# Fitting a minibinder to a Streptomyces lipoprotein

How can a small protein cover a surface that mixes exposed hydrocarbon with charge? The site on this Streptomyces lipoprotein presented strands and loops in which valine, leucine and alanine lay among arginines and polar groups. Burying the former is generally favorable, whereas burying the latter is costly unless they find partners.

Target sequence: MTGTVTGLVALPPDAPAGRAASLLVEVRDVSRADAPSTVVGAQVQTNVQLSPGGRVPFSVEVPGLDPSARYGLRVHIDRSGSGTVESGDLLSTRAVPVRTDAADDLEAPVSVV

Starting binder, 63 residues: SRPPTLEELKKMSPEEQVEFAKKYADMRFLDQTPDNIVLQFFYAGRTYVLFKDGKEYKIKELR

Predicted complex (target, then binder):
Amino acid sequence: MTGTVTGLVALPPDAPAGRAASLLVEVRDVSRADAPSTVVGAQVQTNVQLSPGGRVPFSVEVPGLDPSARYGLRVHIDRSGSGTVESGDLLSTRAVPVRTDAADDLEAPVSVV
Amino acid sequence: SRPPTLEELKKMSPEEQVEFAKKYADMRFLDQTPDNIVLQFFYAGRTYVLFKDGKEYKIKELR
């Protein structure tokens, strides 16, 4: 079953103003503690305008969430376009679970790395 | 015995920090290749990120 995970990325009051190369929202399978987490769906927005205290909507298509698995929401704002996490990027600051019956109106606060 | 303190966590190698997160974190996002580690994890109400800053790994708490 294909689902859509939606919500808002919440920028902090001290977020830098300006454009980020990308804003990535991922839904990851985190069921296995002893393995890297697996991305099961993602949305990338490019050339994203950041505003202190702003909100950025997201919508992630996820092909089939398994009710028996654990999922988490990860946000990475890649300011330079490097493709990896570096100082000055923003990352989600809260363990945001994603469930098959509660995938709408999520809030993902982010903070500067 | 007990889990490491935050200061002890910061003294660990990147590989040790990954093993800490596997054992103790409530949720973790791990990207690991032979050449690079990016780890973000939630533990005891706090969020940490391990990443390579230049040539050196750092671990930071996100607020």

All structures and binding effects here were computed, not measured, and may be mistaken. Each candidate was built on the best design so far, called the baseline. Residues belong to the binder unless assigned to the target.

## p.Lys22Arg and p.Leu30Met

Helical Lys22 rested against target Ala33 and Asp34. Leu30, in the first strand, touched target Pro36 and hydrogen-bonded through its backbone to target Ser37.

Swapped into the baseline, these replacements left predicted binding essentially unaltered and were not kept. Arg22 only grazed target Ala33, while Met30 retained the proline contact without the hydrogen bonds. A new bond from binder Arg28 to the backbone of target Ala35 may have compensated.

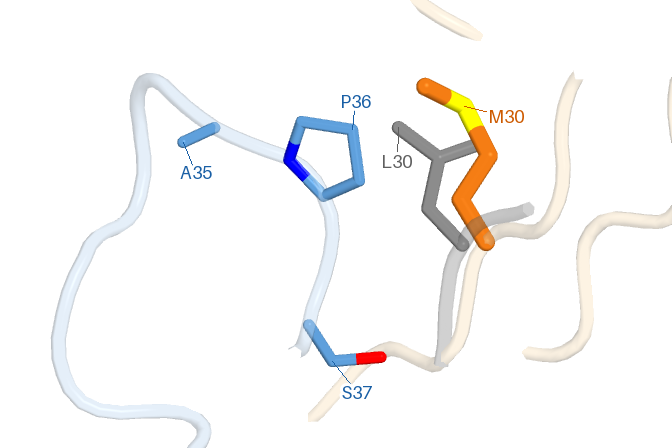
p.Leu30Met near target Ala35, Pro36 and Ser37, with the old side chain gray, the new one orange and target residues blue. Here and below, any dashes link polar atoms that lie close in one sampled model; the text follows the consensus of the predictions, so the two can differ.

## p.Phe29Tyr and p.Thr47Asp

Phe29 lay against target Arg28, Val30, Gly72, Leu73 and Arg74. Thr47, in the third strand, touched target Thr93 and hydrogen-bonded to its backbone.

Bearing both replacements, the binder was predicted to bind less strongly, and the baseline stood. Tyr29 touched only target Ala95, and Asp47 traded its contacts for a salt bridge with target Arg94. That ion pair apparently could not repay the lost packing.

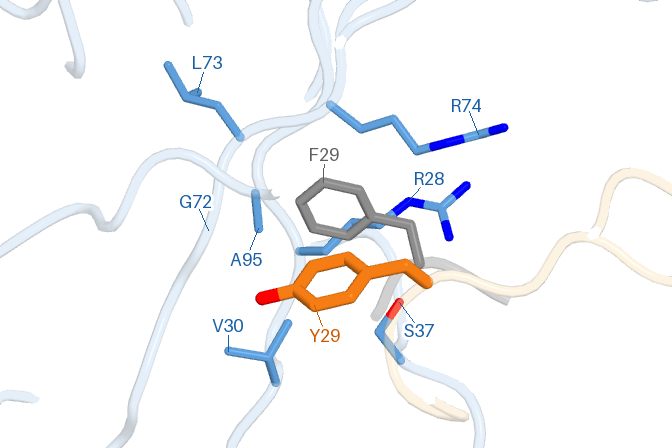
p.Phe29Tyr among target Arg28, Val30, Gly72, Leu73, Arg74 and Ala95.

## p.Phe29Glu, p.Gln40Leu and p.Arg63Thr

Phe29 held the same patch. Gln40, in the second strand, hydrogen-bonded to target Arg74 and Ser92 and touched target Leu91. Terminal Arg63 brushed target Thr93 and Ser111.

Compared with the baseline, this candidate produced far looser predicted binding and was dropped. It could not be placed reliably on the target. Losing both an aromatic face and a hydrogen-bonding amide was a plausible cause.

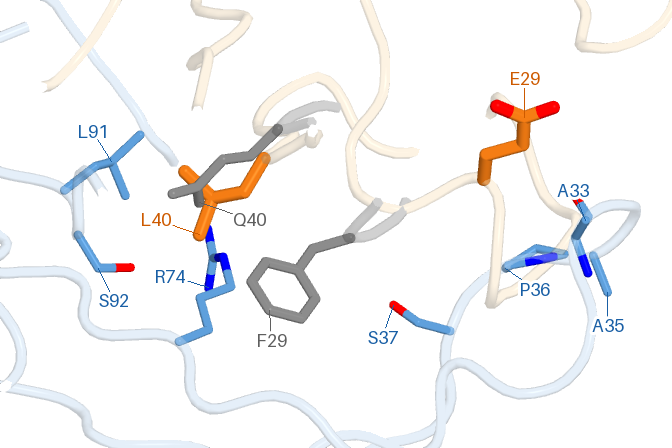
p.Phe29Glu and p.Gln40Leu laid onto the earlier design's pose, with target Pro36, Ser37, Arg74, Leu91 and Ser92.

## p.Tyr24His and p.Arg28His

Helical Tyr24 had no lasting target contact. Binder Arg28, in the first strand, touched target Ala33 but sat near the like charge of target Arg70.

Introduced together, the replacements boosted predicted binding, and this became the baseline. His28 kept the alanine contact, and His24 stayed off the interface. A mostly neutral histidine probably relieved the repulsion, although neither replacement was tested alone.

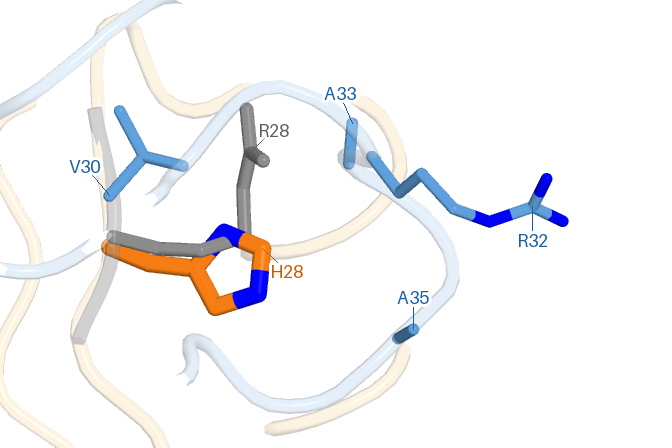
p.Arg28His beside target Val30, Arg32, Ala33 and Ala35.

## p.Asp26Glu and p.Phe42Lys

Asp26 made a backbone hydrogen bond with target Arg70. Phe42, in the second strand, covered target Thr93, Arg94 and Ala95.

Bearing this pair, the binder was expected to bind far less strongly, so it was set aside. No dependable pose emerged. Lysine would have removed a flat packing surface and brought positive charge toward target Arg94, though Glu26 may also have contributed.

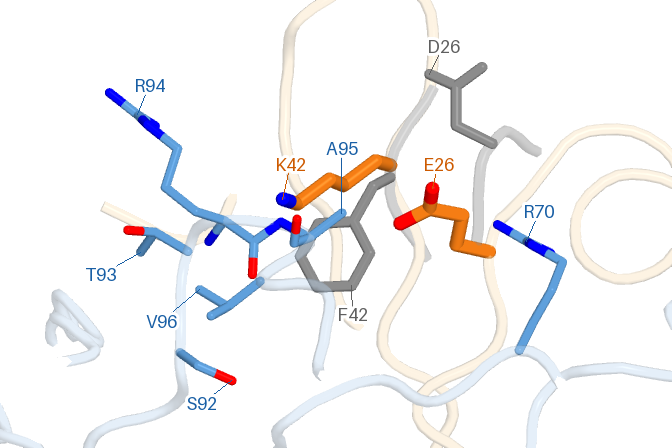
p.Phe42Lys and p.Asp26Glu laid onto the earlier design's pose, with target Arg70, Thr93, Arg94 and Ala95.

## p.His28Tyr and p.Asp53Glu

His28 leaned on target Ala33, and Asp53, in the third strand, scarcely reached target Ser87.

Against the baseline, the pair produced equivalent predicted binding and was not adopted. Tyr28 added hydrogen bonds to the backbone of target Ala33 and Ala35, and Glu53 bonded to target Ser87, while Lys22 lost target Asp34. Exposed hydrogen bonds often gain little because water already satisfies those groups.

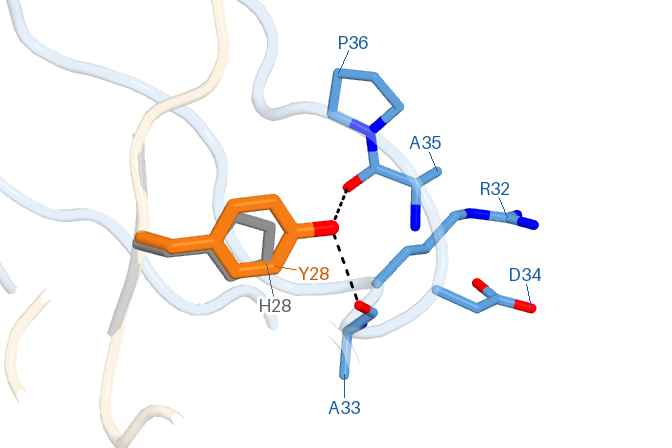
p.His28Tyr alongside target Ala33, Asp34, Ala35 and Pro36.

## p.His28Tyr, p.Ile37Leu and p.Gln40His

His28 touched target Ala33, Ile37 had no steady target partner, and Gln40 linked target Arg74, Leu91 and Ser92.

Swapped in, the three replacements boosted predicted binding and formed the next baseline. Tyr28 again bonded to the loop backbone, and Leu37 remained out of contact. His40 kept hydrogen bonds to target Arg74 and the Ser92 backbone while packing against target Leu91 and Ser92. Asp31 gained a salt bridge to target Arg74, although Lys22, Asp26 and Phe29 each lost a contact. The histidine ring may have organized this polar cluster, but its effect was not isolated.

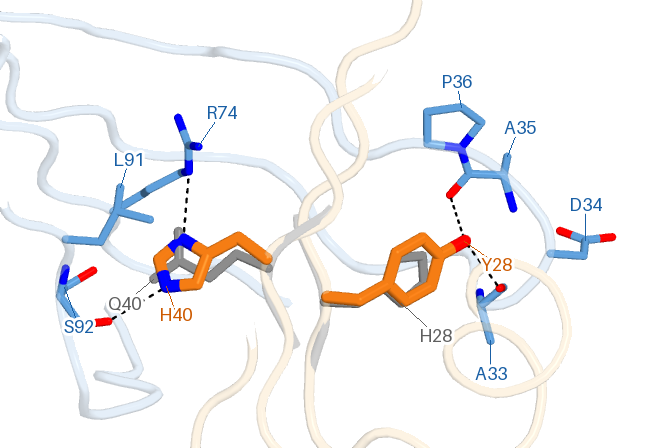
p.His28Tyr and p.Gln40His with target Ala33, Ala35, Arg74, Leu91 and Ser92.

## p.Phe29Leu, p.Phe42Tyr and p.Lys60Glu

Phe29 contacted target Arg28, Val30 and Arg74, and Phe42 spanned target Ser92 through Ala95. Lys60, in the fourth strand, hydrogen-bonded to target Ser87 and touched target Val113.

With these replacements, the binder was predicted to bind much less strongly and was discarded. Leu29 lost target Val30, Tyr42 lost target Ser92, and Glu60 disengaged. The salt bridge from Asp31 to target Arg74 also disappeared, so the damage was probably spread across the interface.

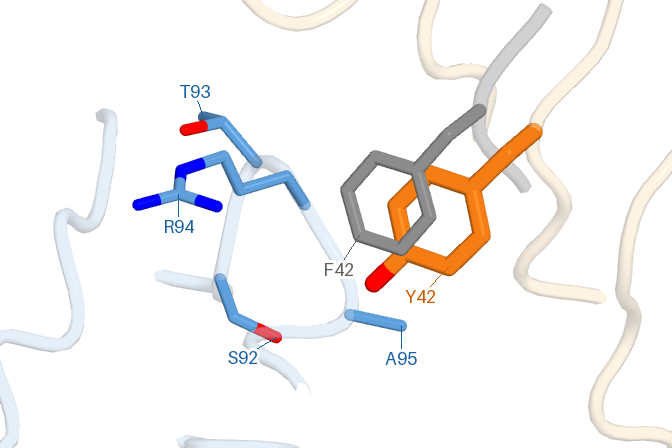
p.Phe42Tyr over target Ser92, Thr93, Arg94 and Ala95.

## p.Gln17Leu and p.Asp53Glu

Helical Gln17 made no regular target contact, and Asp53 only skimmed target Ser87.

Compared with the baseline, these replacements produced tighter predicted binding and were carried forward. The longer Glu53 hydrogen-bonded to target Ser87, while Lys22 regained target Asp34 and Asp26 regained target Arg70. Leu17 stayed off the interface but may have steadied the helix. Because Glu53 had earlier appeared in a neutral candidate, its extra reach was at best a partial explanation.

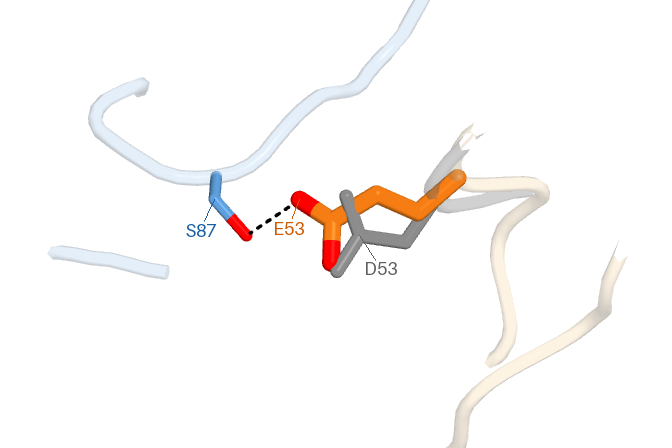
p.Asp53Glu next to target Ser87.

## p.Thr33Ser and p.Asp35Asn

Neither Thr33, in the first strand, nor Asp35, in the following loop, consistently touched the target.

Placed in the baseline, the pair did not appreciably alter predicted binding and was left out. The new residues also lacked partners, which probably explained the indifference.

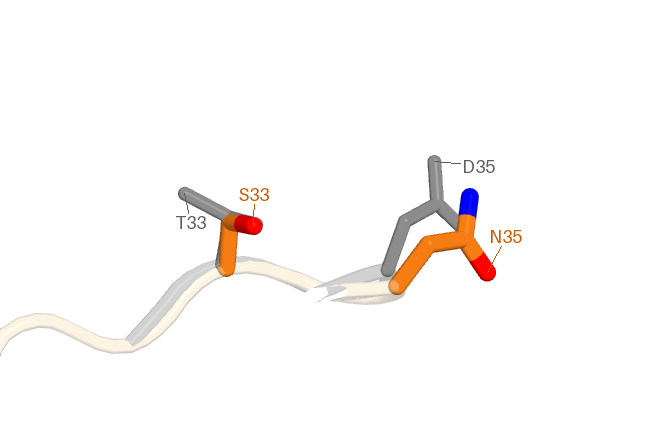
p.Thr33Ser and p.Asp35Asn, with no target residue close enough to draw.

## p.Phe29Trp, p.Leu30Met and p.Arg63Ala

Phe29 sat against target Arg28, Val30 and Arg74, Leu30 met target Pro36, and Arg63 grazed target Thr93 and Ser111.

Bearing all three replacements, the binder bound far less strongly in the prediction, and the baseline remained. Trp29 reached target Leu73 and Ala95 but left Val30, and Met30 and Ala63 made only glancing contacts. Lys22, Asp26 and Met27 each lost a partner, suggesting that the bulky indole displaced its neighbors.

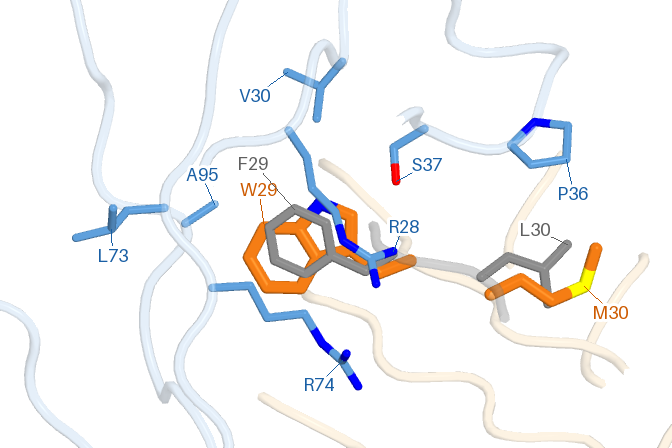
p.Phe29Trp and p.Leu30Met near target Arg28, Val30, Pro36, Leu73, Arg74 and Ala95.

## p.Gln32Arg and p.Asp35Asn

Gln32, in the first strand, had no persistent target contact, and neither did Asp35.

Relative to the baseline, the replacements produced equivalent predicted binding and were not retained. Neither new residue engaged the target, so the added positive charge was presumably too distant to matter.

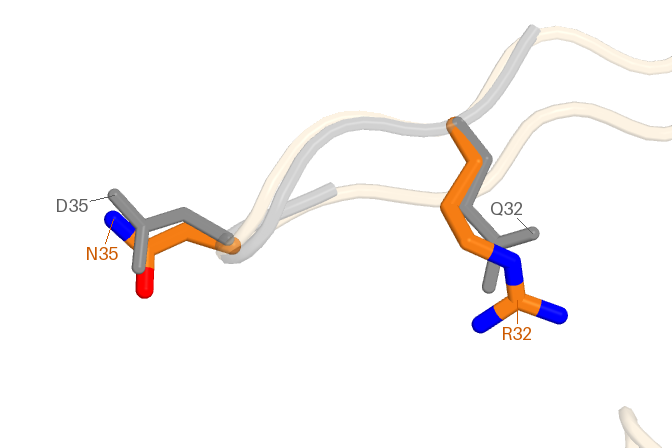
p.Gln32Arg and p.Asp35Asn, with no target residue near enough to be shown.

## p.Met27Phe, p.Tyr28Phe and p.Lys60Asn

Met27, in the first strand, nestled against target Val30, Gly72 and Ala95. Tyr28 bonded to the backbone of target Ala33 and Ala35, and Lys60 reached target Ser87 and Val113.

Swapped into the baseline, this set severely impaired predicted binding and was rejected. Phe27 kept the same partners. Phe28, lacking a hydroxyl, lost its hydrogen bonds and shifted toward target Ala35 and Pro36, while the shorter Asn60 merely brushed target Val113. Asp26 lost its bond too, so several polar losses may have added up.

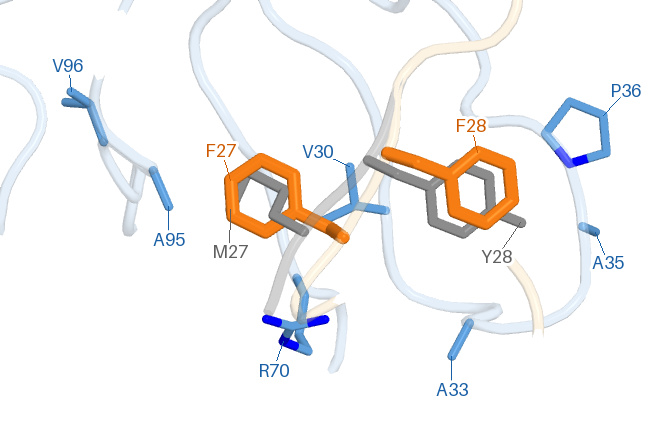
p.Met27Phe and p.Tyr28Phe with target Val30, Ala33, Ala35, Pro36 and Ala95.

## p.Asp31Tyr and p.Phe42Lys

Asp31, in the first strand, formed salt bridges with target Arg28 and Arg74. Phe42 covered target Thr93 through Ala95.

So modified, the binder was predicted to bind far less strongly and was not kept. Its position on the target was uncertain. Tyrosine could not balance the arginines' charge, and Lys42 again would have placed a cation near target Arg94; either might have sufficed.

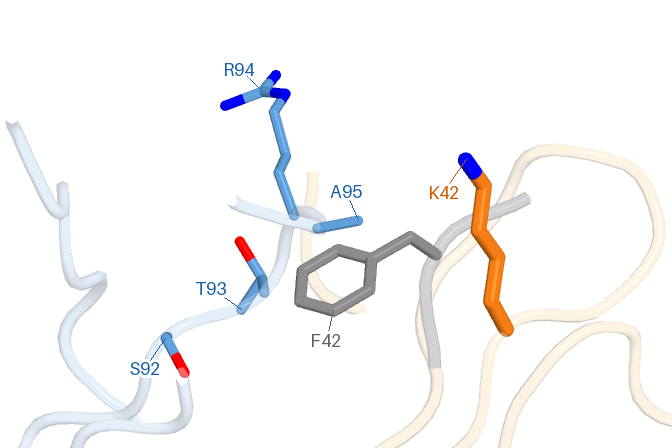
p.Phe42Lys beside target Ser92, Thr93, Arg94 and Ala95.

## p.Phe42Ile, p.Thr47Leu and p.Lys60Leu

Phe42 covered target Thr93 through Ala95, Thr47 bonded to the target Thr93 backbone, and Lys60 contacted target Ser87 and Val113.

Compared with the baseline, this trio produced much looser predicted binding and was dropped. No trustworthy arrangement was found. Aliphatic side chains could supply neither the flat ring nor the hydrogen bonds, suggesting that hydrophobicity alone was insufficient.

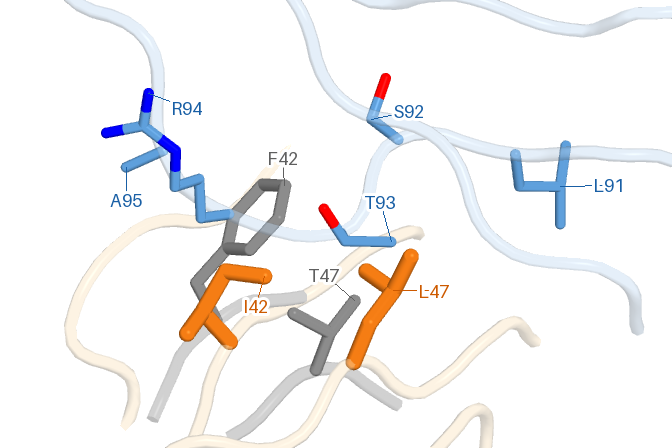
p.Phe42Ile and p.Thr47Leu near target Leu91, Ser92, Thr93, Arg94 and Ala95.

## p.Phe29Gln, p.Phe42Tyr and p.Lys52Tyr

Phe29 touched target Arg28, Val30 and Arg74, and Phe42 touched target Thr93 through Ala95. Lys52, in the third strand, skirted target Val85.

Swapped in, these replacements greatly impaired predicted binding, and the baseline held. Gln29 hydrogen-bonded to target Arg74 but lost Val30, while Tyr42 and Tyr52 kept their predecessors' contacts. Tyr28 gained contacts, yet Lys22, Asp26 and Met27 lost some. The first strand may have sat differently without the Phe29 ring.

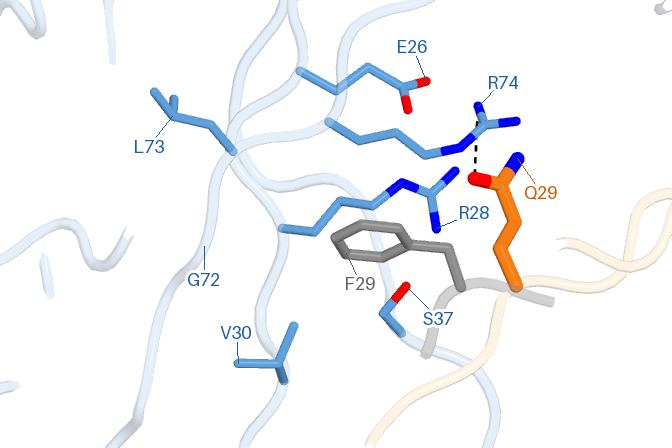
p.Phe29Gln among target Arg28, Val30, Gly72, Leu73 and Arg74.

## What the target asked of a binder

The best design carried p.Gln17Leu, p.Tyr24His, p.Arg28Tyr, p.Ile37Leu, p.Gln40His and p.Asp53Glu. It had a confidently modelled interface and was predicted to bind far better than the start.

Final binder: SRPPTLEELKKMSPEELVEFAKKHADMYFLDQTPDNLVLHFFYAGRTYVLFKEGKEYKIKELR

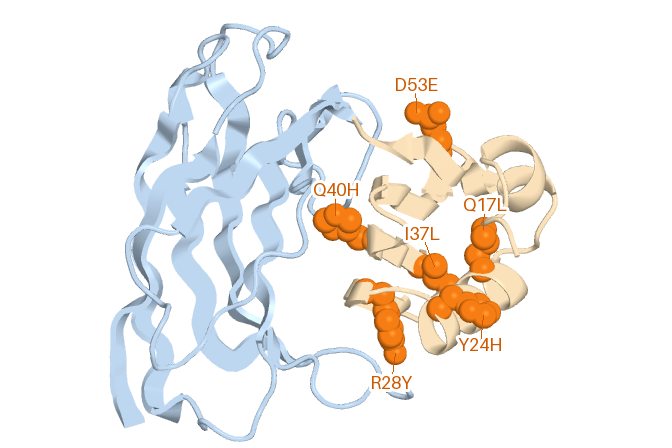
The final complex, with the target pale blue, the binder pale orange and side chains that differ from the start as orange spheres.

The predictions favored phenylalanine at binder position 29, against target Val30 and the flanking arginines, and at 42, over target Thr93 through Ala95. Every candidate replacing either fared worse, although always with other replacements present. Met27 added nonpolar packing, and Val38, Val49, Phe51 and Leu62, never varied, covered target Val85, Leu91 and Val113.

Around that packing, the favored design matched polar groups to partners: Asp31 to target Arg28 and Arg74, His40 to target Arg74 and Ser92, Tyr28 and Thr47 to the target backbone, and Glu53 and Lys60 to target Ser87. The replacements tried at 32, 33 and 35 mattered little. The predictions argued against positive charge at 28 or 42, against resizing the two central phenylalanine rings or making them polar, and against giving up several established hydrogen bonds for extra hydrocarbon.